# Tuning a nanobody against a bacterial nucleotidyltransferase domain protein

The target is a bacterial protein containing a nucleotidyltransferase domain. The site spans a helical face and neighboring strands and loops, mixing hydrophobic and acidic residues.

Target sequence: MAFQLEKITALAELYGTTRLYLFGSALDNPDEARDIDLACDGISGWKLYELAARLENELNIPFDVVPLSPPNKFTRLIEQRGRRLL

Starting nanobody: QVQLQESGGGLVQAGGSLRLSCAASGRTFRILAMGWFRQAPGKEREFVATVYVKVDIPVYADFVKGRFTLSRDNAKNMVYLQMNSLKPEDTAVYYCGAYVREYRGGEIRSSLYWGQGTQVTVSS

A model of the two together, with the target as the first chain:
């Protein structure tokens, strides 16, 4: 997990991410997680999905990537409960 | 593999409206996101609107704010772009795009698919 998080963070930075959170099952139960949930700021629209596809292709595990902007109830919960990677 | 087919383009007067549709079809794929782009002659293709399927909250380019609405019809595997208050500057070929996840031999392959585009022309 730790080595994978460094690669995830590096790729997210390469795509222009300014804030990055890990959340969901990979946070709570990392050994049992079947996908990785991330929340990003600094990139949006199609570039966010390009990042998700790059991560999936590089790491061979499903990723779900959501934007932190604009803020809503869901993004605020991620900011409160998630693990900040960037 | 996924096939994308746009429809609903045409010629419209400034101030008018059009509704673009994109039908996604195929088997054994998971669509992660769908969206709309446009390309005017001599310009780069630019982002218009997108939705990540799991969250189902649309995101729009700044120039679109308030005029275009992206929606989905889950029952028909369709995404729509309602275009109101159209301006001559909106004239372009509009493309539907999708990010798709597929599994091949135990490996993940995530790819971008594009439709052929539909022309929108807004006259003065």
């Amino acid at each position: 997990m730790a080595f994978q998080l460094e690669k995830i963070t590096a790729l997210a930075e390469l795509y222009g991410t300014t804030r990055l959170y890990l959340f969901g099952s990979a946070l709570d139960n990392p050994d049992e997680a079947r996908d990785i949930d991330l929340a990003c700021d600094g990139i949006s629209g199609w570039k966010l999905y390009e990042l998700a596809a790059r991560l999936e292709n590089e790491l061979n595990i499903p990723f779900d990537v959501v934007p932190l902007s604009p803020p809503n109830k869901f993004t605020r919960l991620i900011e409160q409960r998630g693990r900040r990677l960037l | 593999q996924v096939q994308l087919q746009e429809s609903g383009g045409g010629l419209v007067q400034a101030g008018g409206s059009l509704r673009l549709s994109c039908a996604a079809s195929g088997r054994t794929f998971r669509i992660l996101a769908m969206g709309w782009f446009r390309q005017a002659p001599g310009k780069e293709r630019e982002f218009v609107a997108t939705v990540y399927v799991k969250v189902d909250i649309p995101v729009y380019a700044d120039f679109v704010k308030g005029r275009f609405t992206l929606s989905r019809d889950n029952a028909k595997n369709m995404v729509y772009l309602q275009m109101n208050s159209l301006k001559p500057e909106d004239t372009a070929v509009y493309y539907c795009g999708a990010y798709v996840r597929e599994y091949r031999g135990g490996e993940i392959r995530s790819s971008l698919y594009w439709g052929q585009g539909t022309q929108v022309t807004v006259s003065s």

Residues are numbered sequentially along each chain, not by an antibody scheme. All structures and outcomes here are computed, not measured. Each round mutates the baseline, the best nanobody so far.

## 1. Position 103

What does leucine in place of Tyr103, in CDR3, do? The predicted effect is negative. The tyrosine only grazes target Pro62, yet the variant has no reliable binding pose. The contacts do not explain why.

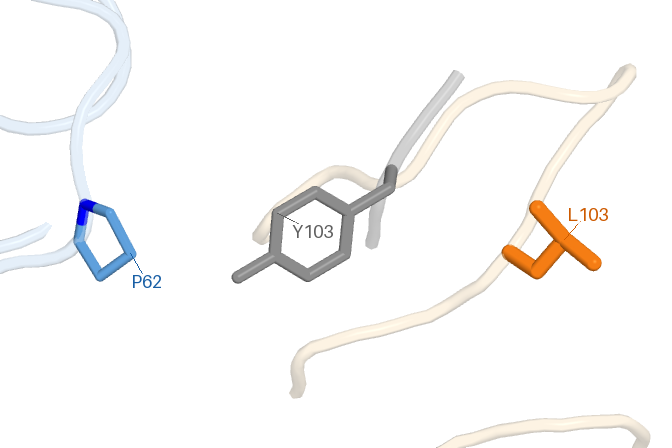
Leucine (orange) in place of Tyr103 (gray), overlaid on the earlier pose, with target Pro62 (blue). In every panel, a dashed line is a polar contact in that particular model; the description keeps to bonds found in a majority of the models.

## 2. Positions 55, 57 and 107

What about phenylalanine in place of Val55 and arginine in place of Ile57 in CDR2, with asparagine in place of Glu107 in CDR3? The trio comes out ahead in the prediction and becomes the baseline.

Where valine met target Val66, phenylalanine also reaches Phe23, Asp64 and Phe74. Arginine hydrogen-bonds to the target backbone at Pro67 and Pro70, and asparagine to target Asn60, both replacing marginal contacts. No single mutation can claim the credit.

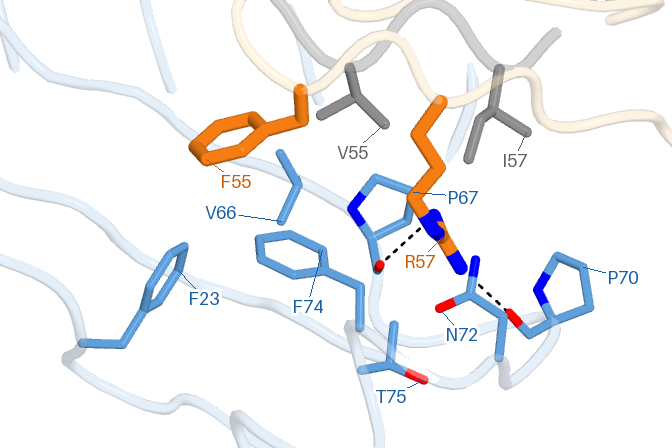
Phenylalanine and arginine in place of Val55 and Ile57, with target Phe23, Val66, Pro67, Pro70 and Phe74.

## 3. Position 110

How does asparagine in place of Ser110, in CDR3, fare? It is strongly disfavored by the calculation. Serine nestles against target Ala53 and hydrogen-bonds to Glu56 and, through its backbone, Asn57. The variant cannot be placed confidently, suggesting little spare room against this helix.

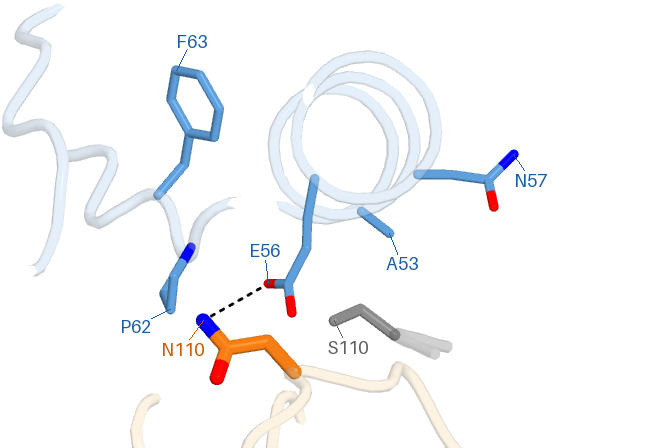
Asparagine in place of Ser110, with target Ala53, Glu56 and Asn57.

## 4. Position 101

And glutamine in place of Arg101, also in CDR3? The predicted effect is strongly negative. Arginine forms a salt bridge with target Glu56, rests on Pro62 and hydrogen-bonds to the Phe63 backbone. Glutamine yields no dependable pose, probably for want of charge and reach.

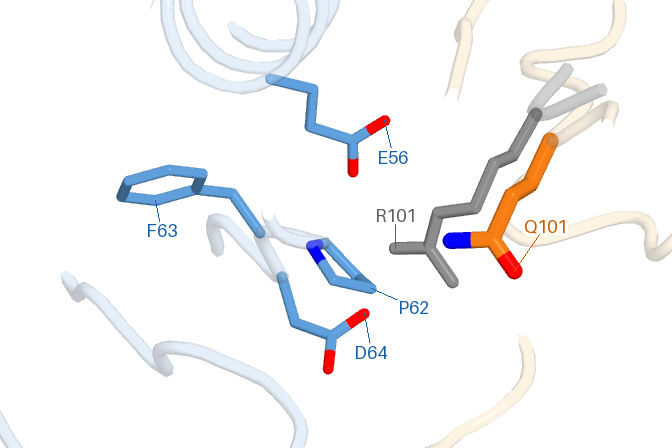
Glutamine in place of Arg101, with target Glu56, Pro62 and Phe63.

## 5. Position 57

What follows from leucine in place of Arg57? The prediction is about level, and arginine stays. Hydrogen bonds to the target backbone at Pro67 and Pro70 give way to nonpolar contact with Val66, so those bonds appear replaceable.

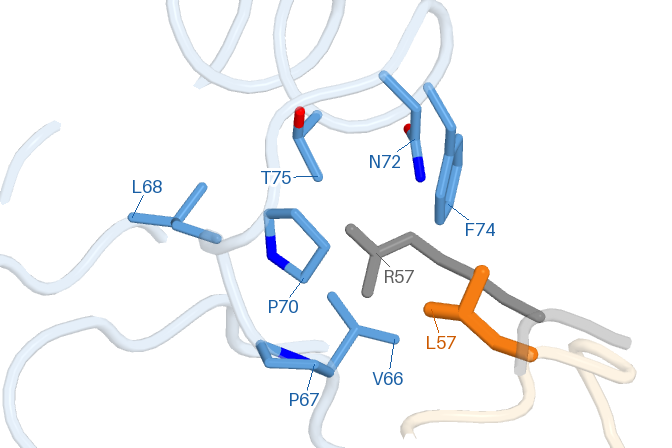
Leucine in place of Arg57, with target Val66, Pro67 and Pro70.

## 6. Position 110

What does histidine in place of Ser110 do? It comes out far behind in the prediction. No convincing pose replaces serine's fit against target Ala53, Glu56 and Asn57. Histidine and asparagine can both hydrogen-bond, so size is the likelier problem.

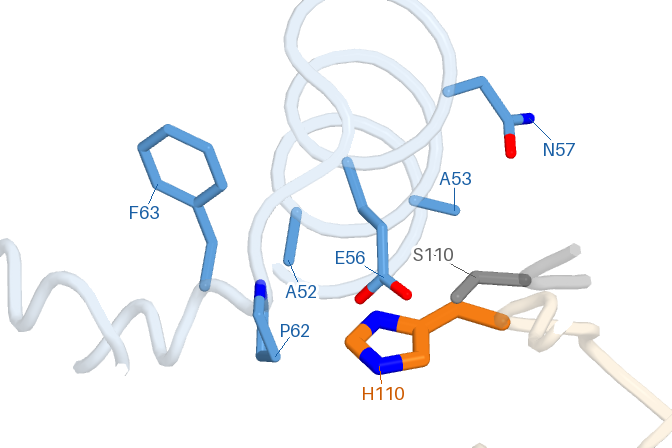
Histidine in place of Ser110, with target Ala53, Glu56 and Asn57.

## 7. Position 108

Does leucine in place of Ile108, in CDR3, matter? Its predicted effect is negative. Both isomers contact target Glu56, Asn60, Ile61 and Pro62, but binder Asn107 loses its packing against Asn60. Moving the side-chain branch may unsettle that neighbor.

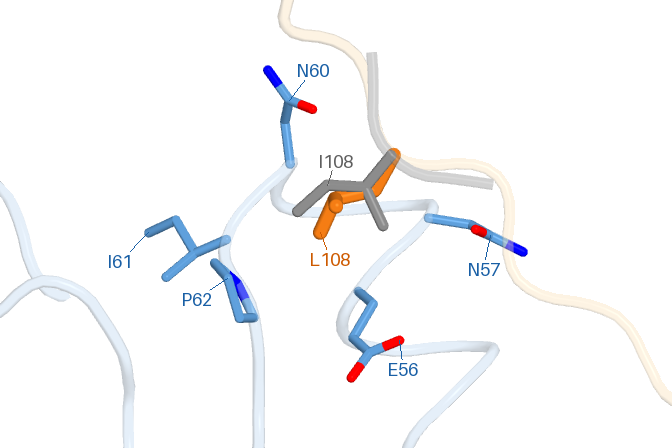
Leucine in place of Ile108, with target Asn60, Ile61 and Pro62.

## 8. Position 52

What happens with phenylalanine in place of Tyr52, in CDR2? It is favored by the calculation and joins the baseline. The ring keeps target Leu48 and Tyr49 and trades Val66 for Val65 and Pro67, while binder Gly35 gains a backbone hydrogen bond to Tyr49. Shedding the hydroxyl may let the ring settle into this nonpolar patch.

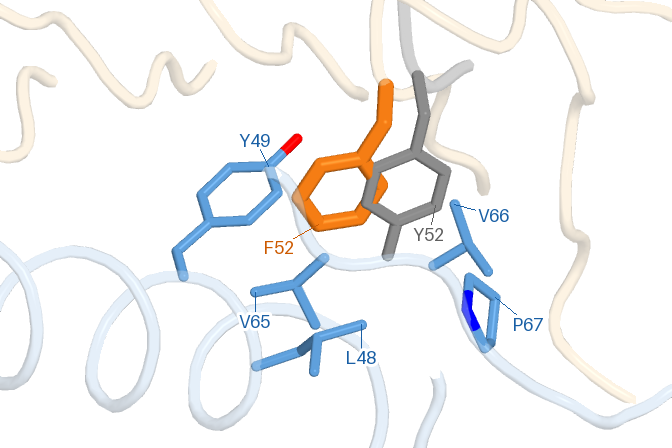
Phenylalanine in place of Tyr52, with target Leu48, Tyr49, Val65 and Pro67.

## 9. Position 33

How about threonine in place of Ala33, in CDR1? It comes out behind in the prediction. Either residue touches target Tyr49, but binder Met34 and Gly35 lose their backbone hydrogen bonds to that tyrosine, perhaps because the branched side chain nudges it away.

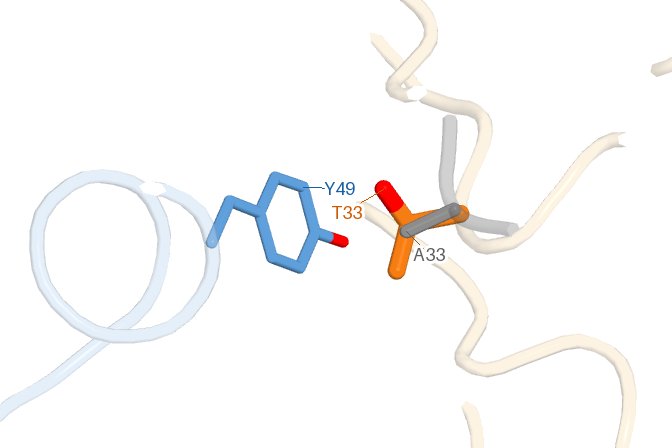
Threonine in place of Ala33, with target Tyr49.

## 10. Position 55

Where does threonine in place of Phe55 land? Far behind in the prediction. The ring's contacts with target Phe23, Asp37, Asp64, Val66 and Phe74 shrink to a brush with Val66, and the CDR1 backbone bonds to target Tyr49 disappear. This patch seems to need a broad hydrophobic side chain.

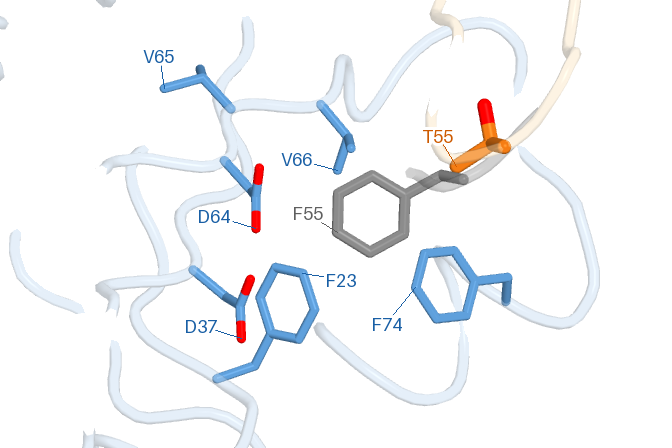
Threonine in place of Phe55, with target Phe23, Val66 and Phe74.

## 11. Position 54

What of tryptophan in place of Lys54, in CDR2? The calculation strongly disfavors it. Lysine forms salt bridges with target Asp35, Asp37 and Asp64, whereas the variant finds no trustworthy pose. Lost charge or added bulk could be responsible.

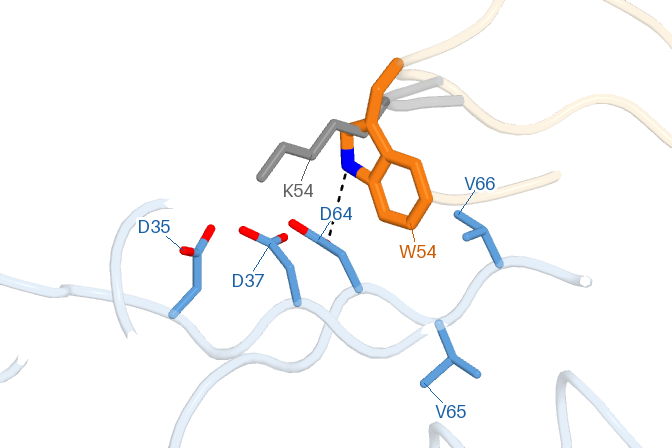
Tryptophan in place of Lys54, with target Asp35, Asp37 and Asp64.

## 12. Position 99

What does arginine in place of Tyr99, in CDR3, do? The predicted effect is positive, and the mutation is kept. Arginine preserves contact with target Tyr49, Ala52 and Ala53, forms salt bridges with Glu56 and Asp64, and hydrogen-bonds to the Phe63 backbone.

Binder Lys54 cedes its Asp64 bridge and binder Arg101 its Phe63 bond. A long stem with a positive tip seems to suit this junction of nonpolar and acidic surfaces.

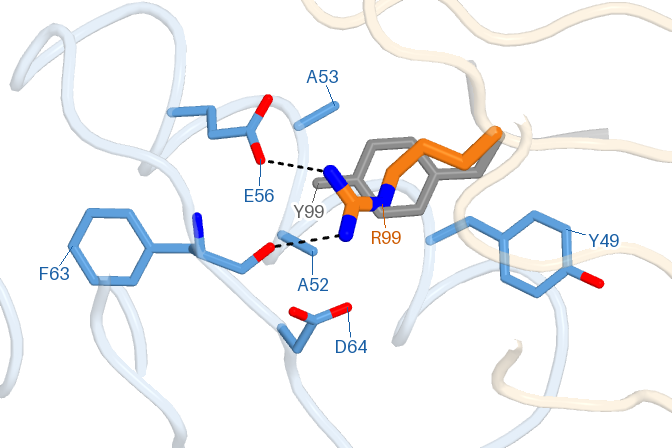
Arginine in place of Tyr99, with target Tyr49, Glu56, Phe63 and Asp64.

## 13. Position 54

How does tyrosine in place of Lys54 compare? It is disfavored by the calculation. The salt bridges to target Asp35 and Asp37 vanish, and binder Phe55 loses contact with Asp37 and Asp64, as though the new ring crowds it.

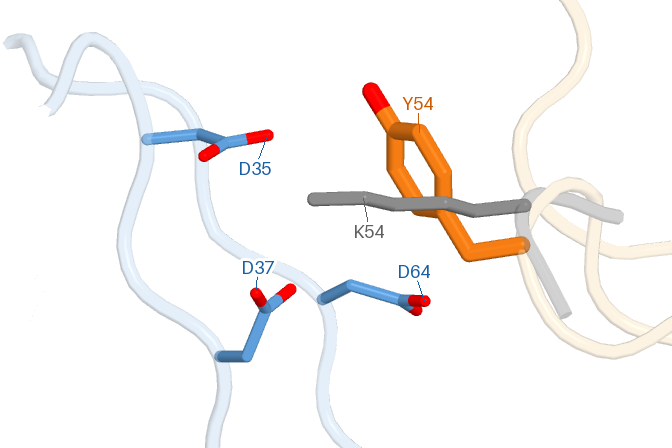
Tyrosine in place of Lys54, with target Asp35, Asp37 and Asp64.

## 14. Position 54

And asparagine in place of Lys54? The predicted effect is roughly neutral, so lysine remains. Asparagine also gives up the salt bridges, but hydrogen-bonds to target Asp64. Charge thus looks dispensable here, making bulk the likelier fault of the aromatic replacements.

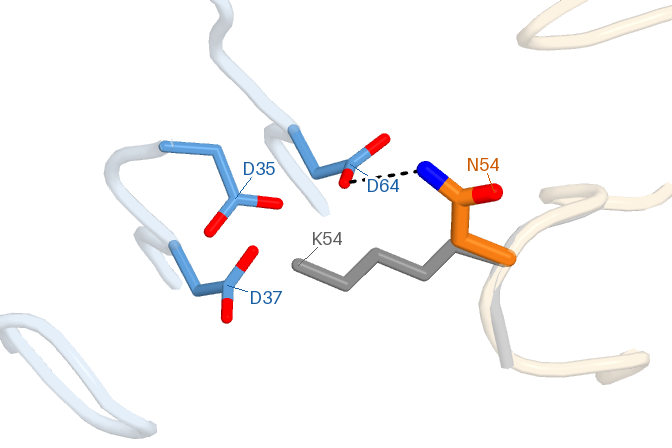
Asparagine in place of Lys54, with target Asp35, Asp37 and Asp64.

## 15. Position 59

What comes of asparagine in place of Val59, in CDR2? The prediction hardly moves, and the baseline stands. Asparagine keeps contact with target Pro67 and adds a hydrogen bond to the Ser69 backbone, which may only repay the cost of taking an amide out of water.

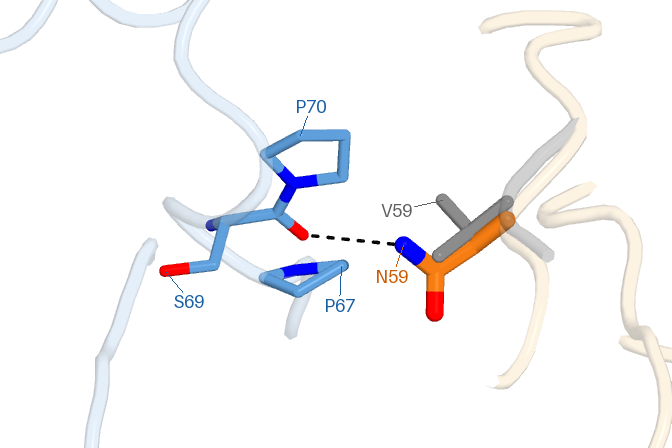
Asparagine in place of Val59, with target Pro67 and Ser69.

## 16. Position 99

How does leucine in place of Arg99 fare? The predicted effect is strongly negative. Leucine still touches target Tyr49 and Ala53 but cannot bond to Glu56, Asp64 or Phe63. Binder Lys54 and Arg101 recover their former partners, apparently without making up the difference.

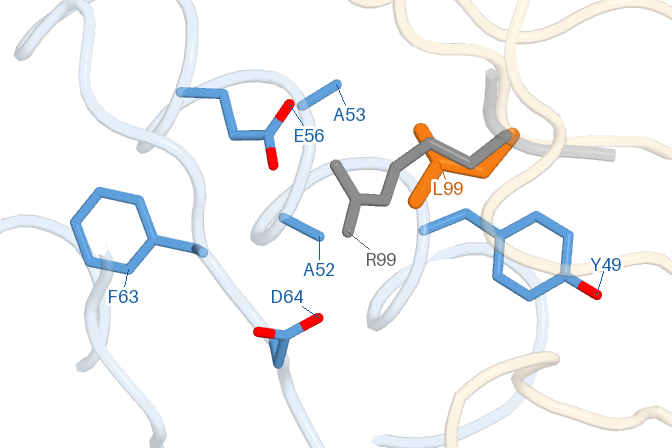
Leucine in place of Arg99, with target Tyr49, Glu56 and Asp64.

## 17. Position 112

What about tyrosine in place of Leu112, in CDR3? It comes out behind in the prediction. Both side chains lie against target Trp46, Tyr49, Glu50 and Ala53, so the contacts leave this result unexplained.

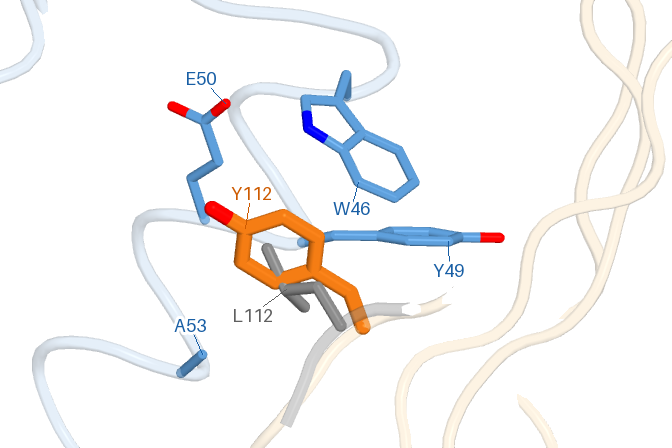
Tyrosine in place of Leu112, with target Trp46, Tyr49, Glu50 and Ala53.

## 18. Positions 33, 57 and 99

What happens with threonine in place of Ala33, isoleucine in place of Arg57 and tyrosine in place of Arg99? Together they are strongly disfavored by the calculation.

Isoleucine touches target Phe74, as Arg57 does in this baseline. Tyrosine keeps only target Ala53, forfeiting the salt bridges. Threonine still meets target Tyr49, but the CDR1 backbone bonds to it break. Earlier rounds implicate positions 33 and 99, though this one cannot separate them.

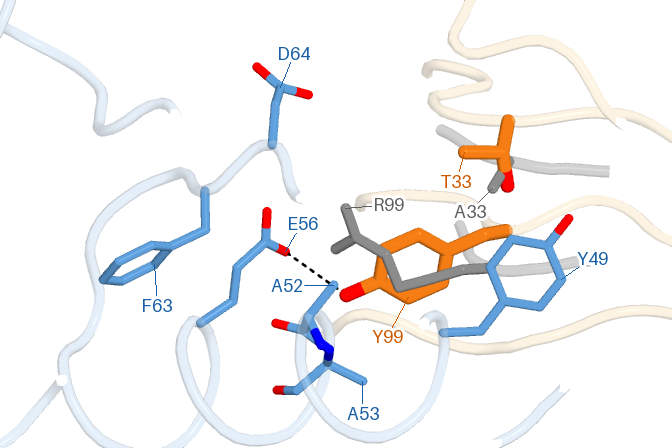
Tyrosine and threonine in place of Arg99 and Ala33, with target Tyr49, Glu56 and Asp64.

## 19. Positions 57, 98 and 112

What of proline in place of Arg57, tyrosine in place of CDR3's Ala98 and isoleucine in place of Leu112? The combination comes out far behind in the prediction.

Proline makes no lasting contact, tyrosine only skims target Tyr49, and isoleucine loses target Trp46 and Ala53. Thinner coverage of the helix may contribute, but no mutation is isolated.

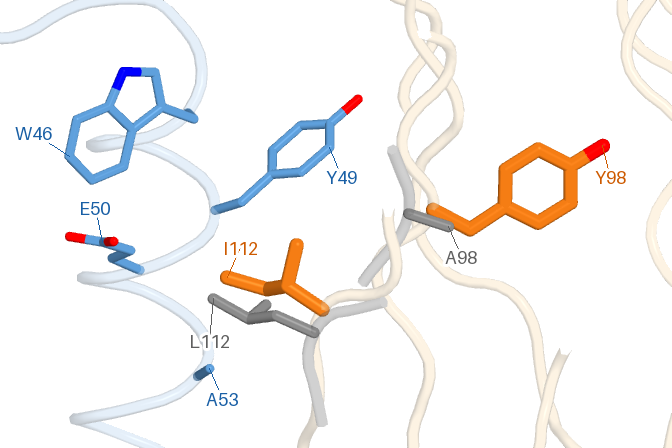
Isoleucine and tyrosine in place of Leu112 and Ala98, with target Trp46, Tyr49 and Ala53.

## What the target wants

The best design is the baseline from round 12, carrying Phe52, Phe55, Arg57, Arg99 and Asn107. It comes out far ahead of the start in the prediction, with a confidently modelled interface.

Final nanobody: QVQLQESGGGLVQAGGSLRLSCAASGRTFRILAMGWFRQAPGKEREFVATVFVKFDRPVYADFVKGRFTLSRDNAKNMVYLQMNSLKPEDTAVYYCGARVREYRGGNIRSSLYWGQGTQVTVSS

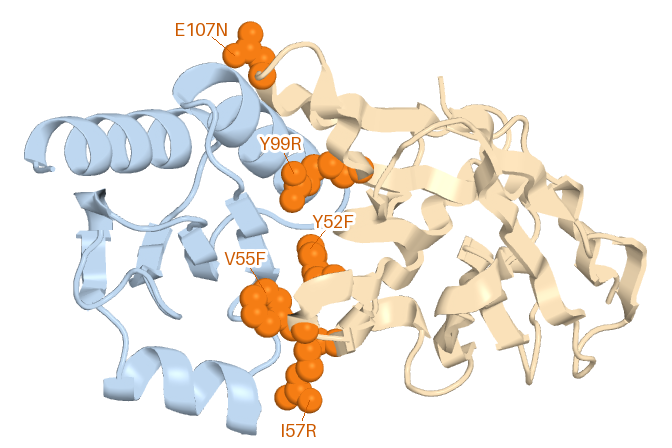
The final complex, with the target pale blue, the binder pale orange and side chains changed from the start as orange spheres.

The predictions favor phenylalanines at binder positions 52 and 55, covering the hydrophobic surface around target Val66. They favor arginines at binder positions 99 and 101, both pairing with target Glu56 and the former also with Asp64. Among the binder's aliphatic contacts, Ile108 is preferred to leucine and Leu112 to tyrosine.

Small side chains are favored where the binder approaches the helix: Ala33 beside target Tyr49, which hydrogen-bonds to the CDR1 backbone, and Ser110 beside target Ala53. The binder has some latitude for asparagine at 54 or 59 and leucine at 57. The calculations advise against enlarging 33 or 110, putting an aromatic ring at 54, or replacing the ring at 55 or the arginines at 99 and 101 with shorter, neutral side chains.